The target is an MPN domain-containing protein from Gammaproteobacteria. The site is a mostly helical patch where exposed hydrophobic side chains lie among charged ones.

Target sequence: MRKLANRRLIGAVVSKKRKSVLKLENTIDAGKSVLDSSGFREVANCGLSSATANLEDLGKSRISTWPRSERPREKLCKYGEASLSDAELLALFVGNGIRGMTAIDISRHMLTSNDGLRAVLALGRDEFCAQTGVGEATFALLQAALELSRRHLREKLERADALSSPQTCRDYLSLELRDKRYECFHALFLDSKHRVIRSRELFRGTIDHTSVPIREVVVEALKHNAAAMIVAHNHPSGNPEPSAADKQLTARLLEALSMVGVKLLDHFVVGDGELVSFAERDLLS

Starting binder, a 90-residue miniprotein: DDDDDEELDEFLDDLEREFERFSKDEDDPYEDGRRAIAAVLRFAARNDIDYDLVANRFLNRLGDGGYEEIADELREFLRDNFGFFLDDDD

Folding the sequences together gives this model.
Amino acid sequence: MRKLANRRLIGAVVSKKRKSVLKLENTIDAGKSVLDSSGFREVANCGLSSATANLEDLGKSRISTWPRSERPREKLCKYGEASLSDAELLALFVGNGIRGMTAIDISRHMLTSNDGLRAVLALGRDEFCAQTGVGEATFALLQAALELSRRHLREKLERADALSSPQTCRDYLSLELRDKRYECFHALFLDSKHRVIRSRELFRGTIDHTSVPIREVVVEALKHNAAAMIVAHNHPSGNPEPSAADKQLTARLLEALSMVGVKLLDHFVVGDGELVSFAERDLLS
Amino acid sequence: DDDDDEELDEFLDDLEREFERFSKDEDDPYEDGRRAIAAVLRFAARNDIDYDLVANRFLNRLGDGGYEEIADELREFLRDNFGFFLDDDD
Repeated sequence: MRKLANRRLIGAVVSKKRKSVLKLENTIDAGKSVLDSSGFREVANCGLSSATANLEDLGKSRISTWPRSERPREKLCKYGEASLSDAELLALFVGNGIRGMTAIDISRHMLTSNDGLRAVLALGRDEFCAQTGVGEATFALLQAALELSRRHLREKLERADALSSPQTCRDYLSLELRDKRYECFHALFLDSKHRVIRSRELFRGTIDHTSVPIREVVVEALKHNAAAMIVAHNHPSGNPEPSAADKQLTARLLEALSMVGVKLLDHFVVGDGELVSFAERDLLS
Repeated sequence: DDDDDEELDEFLDDLEREFERFSKDEDDPYEDGRRAIAAVLRFAARNDIDYDLVANRFLNRLGDGGYEEIADELREFLRDNFGFFLDDDD
């Protein structure tokens, strides 16, 4: 799935930032070091900004001149996606480099400047597009890939018992909640076979202050004809440990939902890299 | 509207009849009241009607029908645990 989606998306990422390449031509000296000093964030191009720039790029560290086993696309195809570094994976979305920077160079710069892959993927559009060698096209491809991954996981949860694949549920909720800039309370509404019939953010804001109205959660469950629910919220601090307020909320929600015949199957707290399950901690009564 | 009020009244009439039929034959009329409340909330949700309004009307009918103690217990539960704005005894 990701391999086919990446190929289609990579094909769409042929476009380049013209401004970066044009600016580099204006600053390039006649010496041979000029051949390596391309790539400003304001203009990106596939190397067609000038005939001289294209020829010089072909003679230098262009990825297309590398051994096939070292090129990100060919490496992925031969050894699988797990063999790629974060920079190599990002390079597939960046596509072609700019004068003086390969797609991998651009990707390494993004990872260093933003403290890692997760931070790069969490950037808003304006912040992402301000980076050298990338723009809205690359941003859109990455956001589309993340959305496809969330939909793929949600589709699995819709087809089968969510409890029989607990890692799929954890992965979905992590992708949905982990990088949100605000606290939110999210619900999966399930049918009697525990298939997800709806996934919704119900509340946002200061969840830590016990702001979740039990009545509104019950009303939403009834509106969707849910037989069961899984709920989750994130801690922007990154610490997934349930607070006393979280435990009290969960106990009250369990009681209220059970009164109207809706089973609360679990409550997940989503942190920076970990999730905590109330069910696994014996925190559901 | 008048159509919405008629539909609500018909629903509550039917629900009250069902509650009385099941309560007569059941050991736990509070549990029957809980199931009836769930039906009230589902009706309000499906028809986009004020949940406090529908709940108050049902509970008042339940009390008038001879089940005031159960109605009061359900009011207290809904008020305390769900934040409903329910009528007092007057």

At the start, binder helices 2 and 4 covered target V218, L222, A256, M259 and V260, while helix 3 met R215 and V219. All structures and binding outcomes here were computed, and none was checked by experiment. Each variant was built on the baseline, the best design up to that point.

## Y51S + G83E

Binder Y51, in helix 3, rested on target V219, and loop residue G83 grazed R215. With both swaps, the binder was predicted to bind about equally well. The pose shifted, S51 hydrogen-bonded to R215, and E83 stayed peripheral. A polar contact may have offset the lost ring.

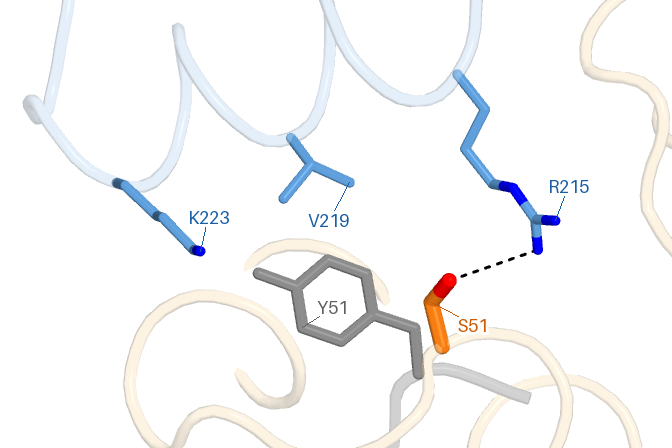
Y51S near R215, V219 and K223, with the old side chain gray, the new one orange and target residues blue. In every panel, a dashed line is a polar contact in that particular model; only those that persist from model to model count as bonds in the text.

## R46Q + F82N

Binder R46 brushed target N225, while F82 in helix 4 lay against R215, V218 and A256. These swaps left a weaker predicted binder, with no reliable placement. Asparagine probably suited that largely hydrophobic spot poorly, though R46Q may have contributed.

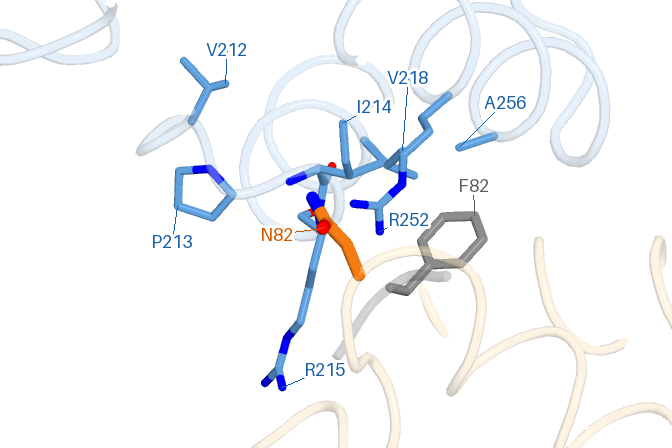
F82N laid onto the earlier pose, near target R215, V218 and A256.

## A45V + N81R

Binder A45 in helix 2 only skimmed target K223, as N81 in helix 4 did I214 and R252. Binding was expected to increase, and this became the baseline. V45 nestled against L222 and K223, and R81 formed a salt bridge with E255. Either the added bulk or the charge pairing could explain the gain.

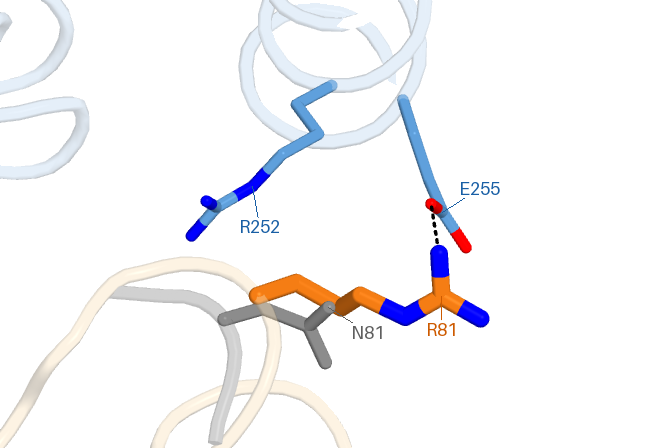
N81R beside target R252 and E255.

## V45M + F77Y + R81Y

Binder V45 touched target L222 and K223, F77 covered E255 and M259, and R81 paired with E255. Under these swaps, modelled binding was worse. M45 kept its partners and both tyrosines made hydrogen bonds, but the pose moved and the salt bridges to E255 and R215 disappeared. The new contacts apparently could not compensate.

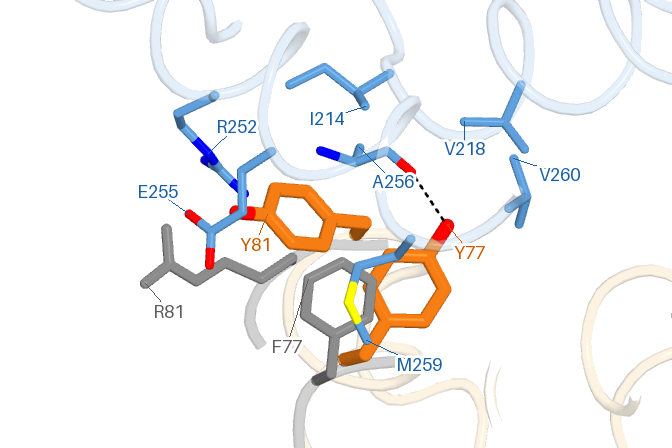
R81Y and F77Y near target E255, A256 and M259, with the old binder laid onto the new pose.

## F77L + F82L

Binder F77 and F82 flanked target M259, with F82 also reaching V218 and A256. Versus the baseline, this variant was predicted to bind about as well. In a shifted pose, both leucines touched M259, and binder R42 gained a hydrogen bond to N225. Hydrophobic character seemed to matter more here than aromatic rings.

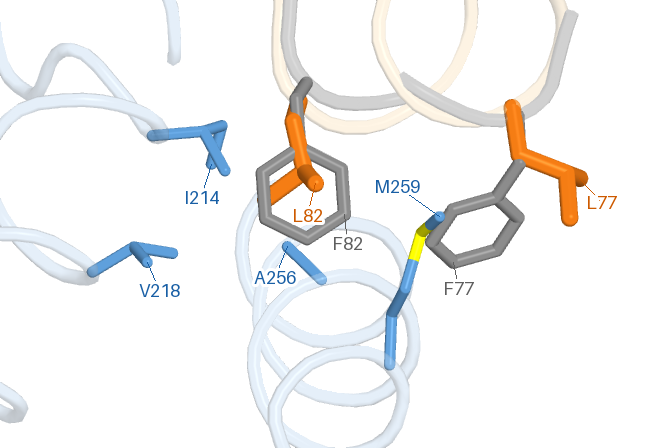
F82L and F77L near target V218, A256 and M259, with the old binder laid onto the new pose.

## L8F + I37L + Y51F

Binder L8 had no lasting target contact, and I37 touched M259. Y51 now lay along R215 and V219 and hydrogen-bonded to E216. With these swaps made, predicted binding was about the same. The pose shifted, F8 remained uninvolved, L37 kept M259, and F51 kept only V219, suggesting that the tyrosine hydroxyl was dispensable.

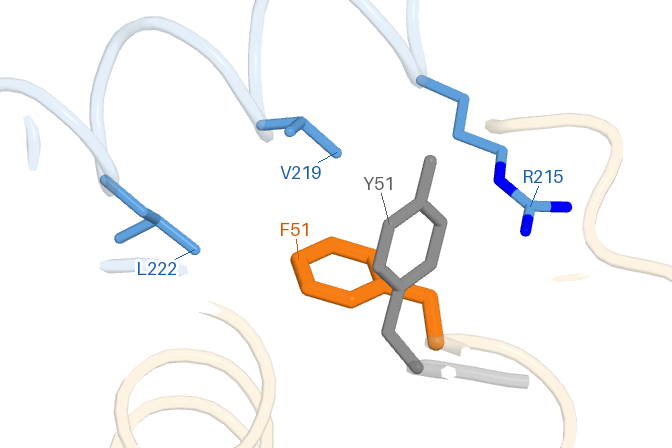
Y51F near target R215 and V219, with the old binder laid onto the new pose.

## Y51M + D52E + F85M

Binder Y51 covered target R215 and V219, D52 formed a salt bridge with R215, and loop residue F85 grazed it. The swaps left a similarly good predicted binder. M51 and E52 preserved the packing and the charge pair, which probably explains the tie, while M85 made no lasting contact.

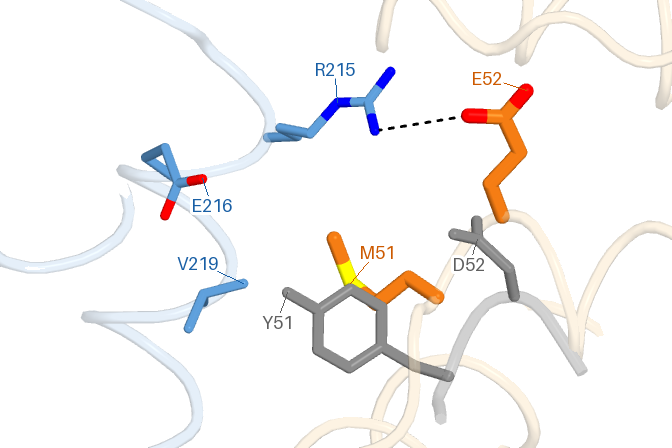
Y51M and D52E beside target R215, E216 and V219.

## R42L + F77A + L78M

Binder R42 in helix 2 leaned on target L222, F77 covered E255 and M259, and L78 skimmed M259. Binding was expected to fall sharply, and no dependable pose emerged. Alanine would cover little of M259, and leucine lacks arginine's polar tip, so either loss could have mattered.

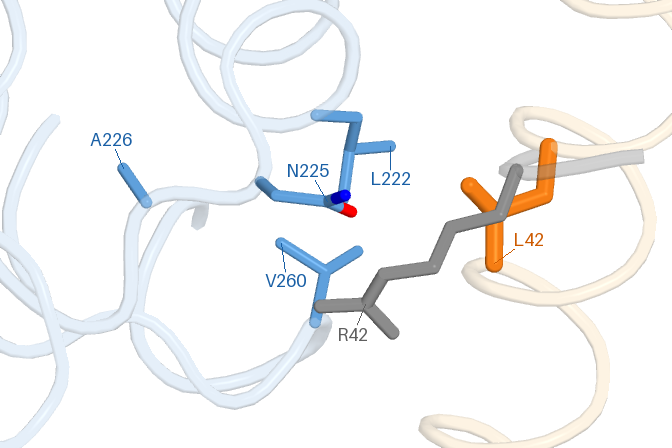
R42L near target L222, N225 and V260.

## R34T + R42F + F84Y

Binder R34 in helix 2 touched target M259, R42 met L222, and loop residue F84 lay against R215. Under these swaps, computed binding was far worse, with no trustworthy placement. Replacing R42 was again a suspect, but two other contacts changed with it.

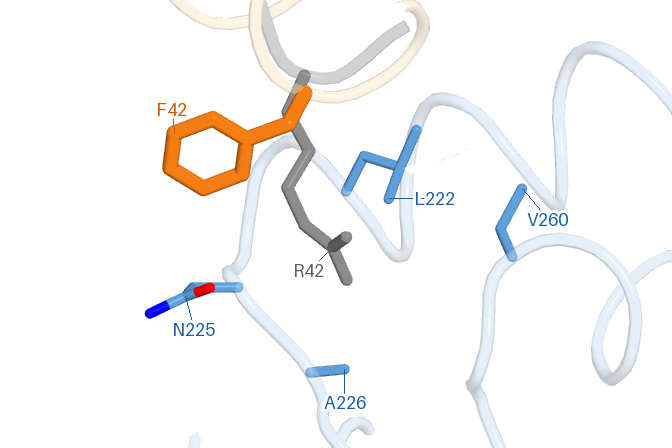
R42F laid onto the earlier pose, near target L222, N225 and V260.

## R34K + Y51W + F84H

Binder R34 rested on target M259, Y51 met R215, E216 and V219, and F84 touched R215. Versus the baseline, predicted binding was about equal. The pose shifted, W51 lay against R215, and K34 and H84 only brushed their old partners. These positions seemed to tolerate looser contact.

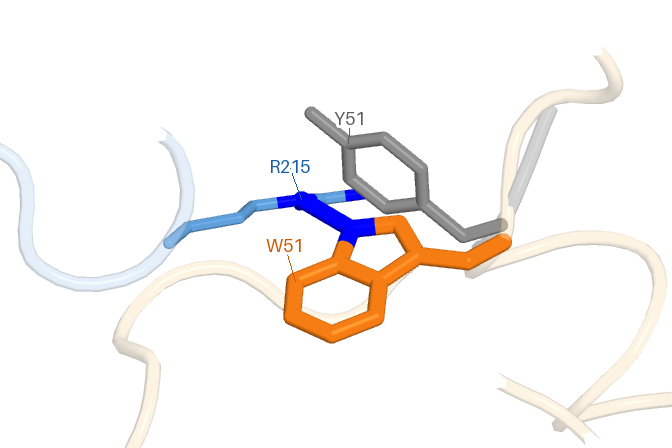
Y51W beside target R215, with the old binder laid onto the new pose.

## R34Q + A38F + L74N

Binder R34 and A38 sat against target M259 and V260 respectively, while L74 had no lasting target contact. With these swaps, the binder was predicted to bind far worse and could not be placed reliably. F38 may have crowded V260, or N74 may have unsettled the binder's own fold.

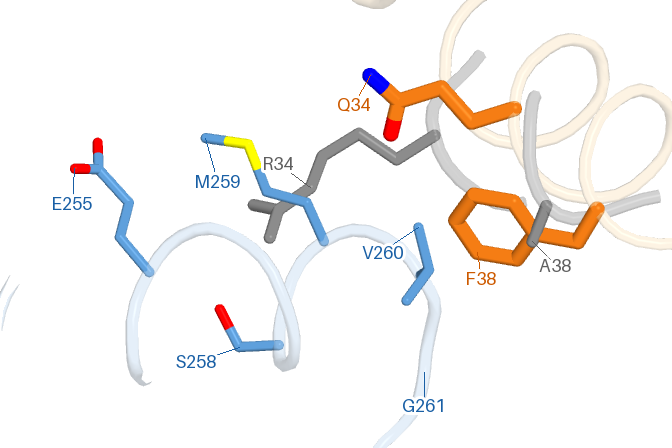
A38F and R34Q near target S258, M259 and V260.

## R42Y + D80I + F84Y

Binder R42 touched target L222, D80 grazed R252, and F84 met R215. The swaps left a much weaker predicted binder, without a convincing pose. A ring may fit poorly at position 42, although F84Y also recurred and D80I removed an acid near a target arginine.

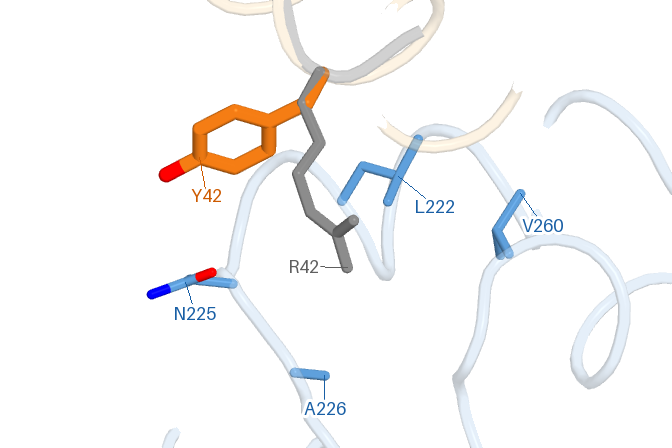
R42Y laid onto the earlier pose, near target L222, N225 and V260.

## R42F + F82L + F84Y

Binder R42 and F84 touched target L222 and R215 respectively, and F82 covered V218, A256 and M259. Binding was expected to drop steeply, and the placement was again uncertain. F82L had been tolerated alongside F77L, so suspicion fell on R42F and F84Y, neither tested alone.

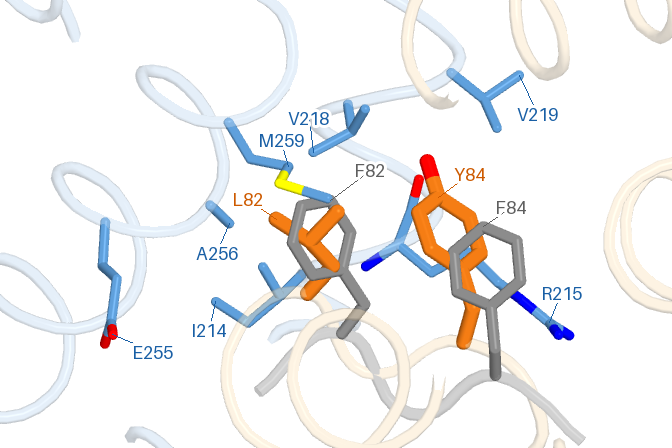
F82L and F84Y laid onto the earlier pose, near target R215, V218 and M259.

## I37V + N47E + F82M

Binder I37 touched target M259, and N47 had no lasting contact. F82 covered V218, A256 and M259, with a backbone hydrogen bond to R215. Under these swaps, modelled binding was far better, making this the baseline.

V37 and M82 kept the old contacts, E47 made no lasting one, and binder F77 now reached A256. Flexible methionine may have fitted more snugly, but such similar contacts hardly explain so large a gain.

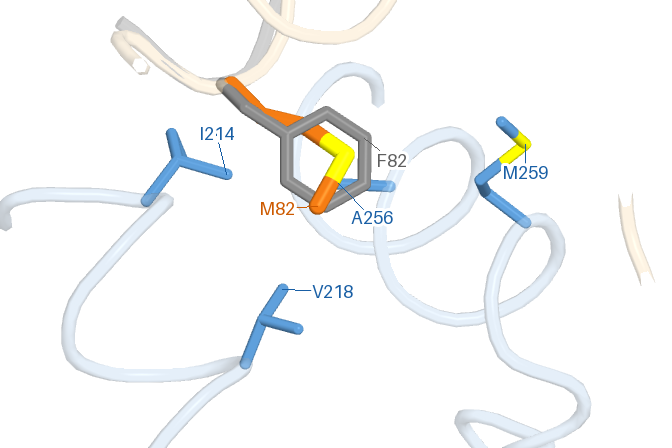
F82M among target I214, V218, A256 and M259.

## D52Y + R81Q + F84Q

Binder D52 and R81 formed salt bridges with target R215 and E255 respectively, and F84 lay against R215. Versus the baseline, predicted binding was far worse. The pose shifted, and Y52 and Q84 lost touch with the target. Q81 hydrogen-bonded to E255 and the A256 backbone, probably too little to replace both charge pairs.

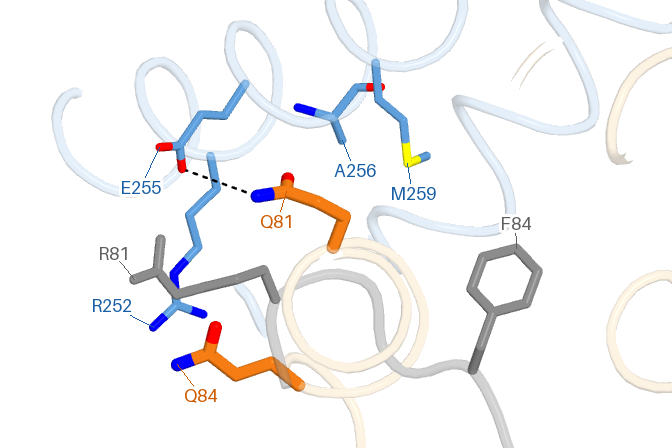
R81Q and F84Q near target E255, A256 and M259, with the old binder laid onto the new pose.

## A38N + D48E + Y51P

Binder A38 touched target V260, loop residue D48 had no lasting contact, and Y51 covered R215 and V219. With these swaps, the binder was predicted to bind better and became the baseline.

In a shifted pose, N38 kept the V260 contact and hydrogen-bonded to its backbone, while E48 stayed uninvolved. P51 only skimmed its partners, but binder D50 gained a salt bridge with R215. Either new polar contact may have helped.

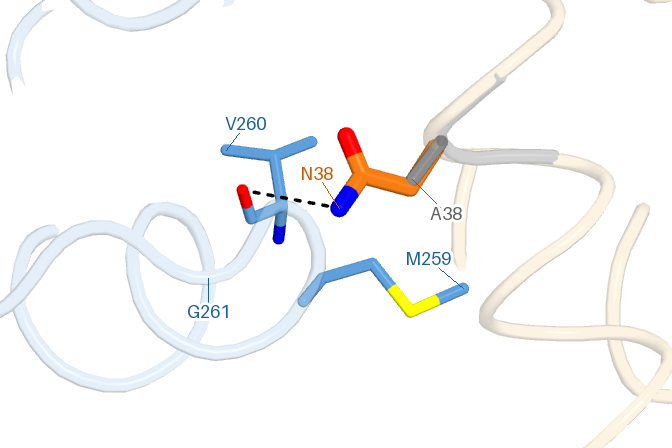
A38N near target M259, V260 and G261, with the old binder laid onto the new pose.

## R17A + R46A

Binder R17 in helix 1 had no lasting target contact, and R46 now lay against target K17. The swaps left a binder predicted to be about as good, so the baseline stood. A17 stayed uninvolved and A46 just brushed V14, suggesting that neither arginine contributed much.

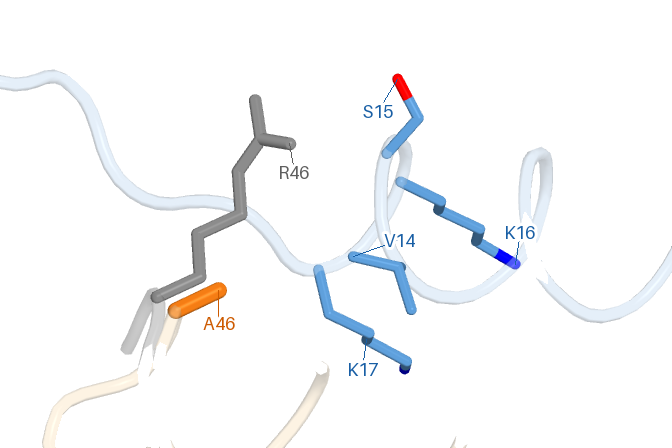
R46A near target V14, K16 and K17.

## What this target wants

The best design carried A45V + N81R, I37V + N47E + F82M and A38N + D48E + Y51P. It had a confidently modelled interface and was predicted to bind far better than the start.

Final binder: DDDDDEELDEFLDDLEREFERFSKDEDDPYEDGRRAVNAVLRFAVREEIDPDLVANRFLNRLGDGGYEEIADELREFLRDRMGFFLDDDD

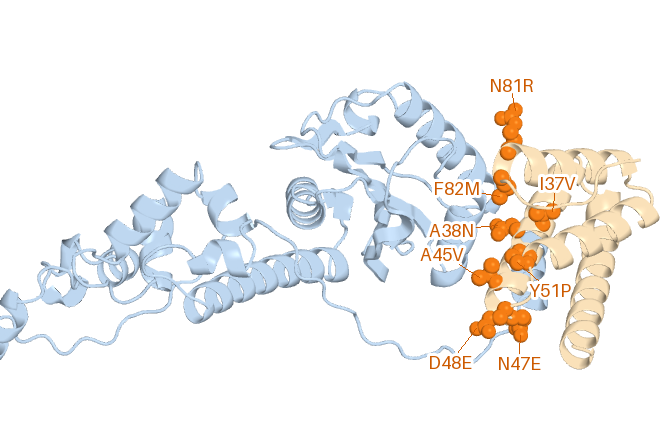
The final complex, with the target pale blue, the binder pale orange and side chains that differ from the start as orange spheres.

The predictions favored hydrophobic cover for target V218, A256 and M259, from binder F77 and M82, and for L222, from V45. Around that center they favored complementary charges, with D50 and D52 facing target R215 and R81 facing E255. Binder N38 and R42 both hydrogen-bonded to the V260 backbone, while F84 and F85 lay against R215.

The final model also engaged the target's N-terminal region, with binder F11 on V13, F22 on R2 and A5, and E7 and E47 paired with K17. Their individual worth was not established.

Binder position 51 accepted widely different side chains. The predictions disfavored variants with hydrophobic replacements for R42, tyrosine at 84, a bulky ring at 38, alanine at 77, asparagine at 82, or the loss of both salt bridges from 52 and 81. Because swaps always came in groups, these preferences remain inferences.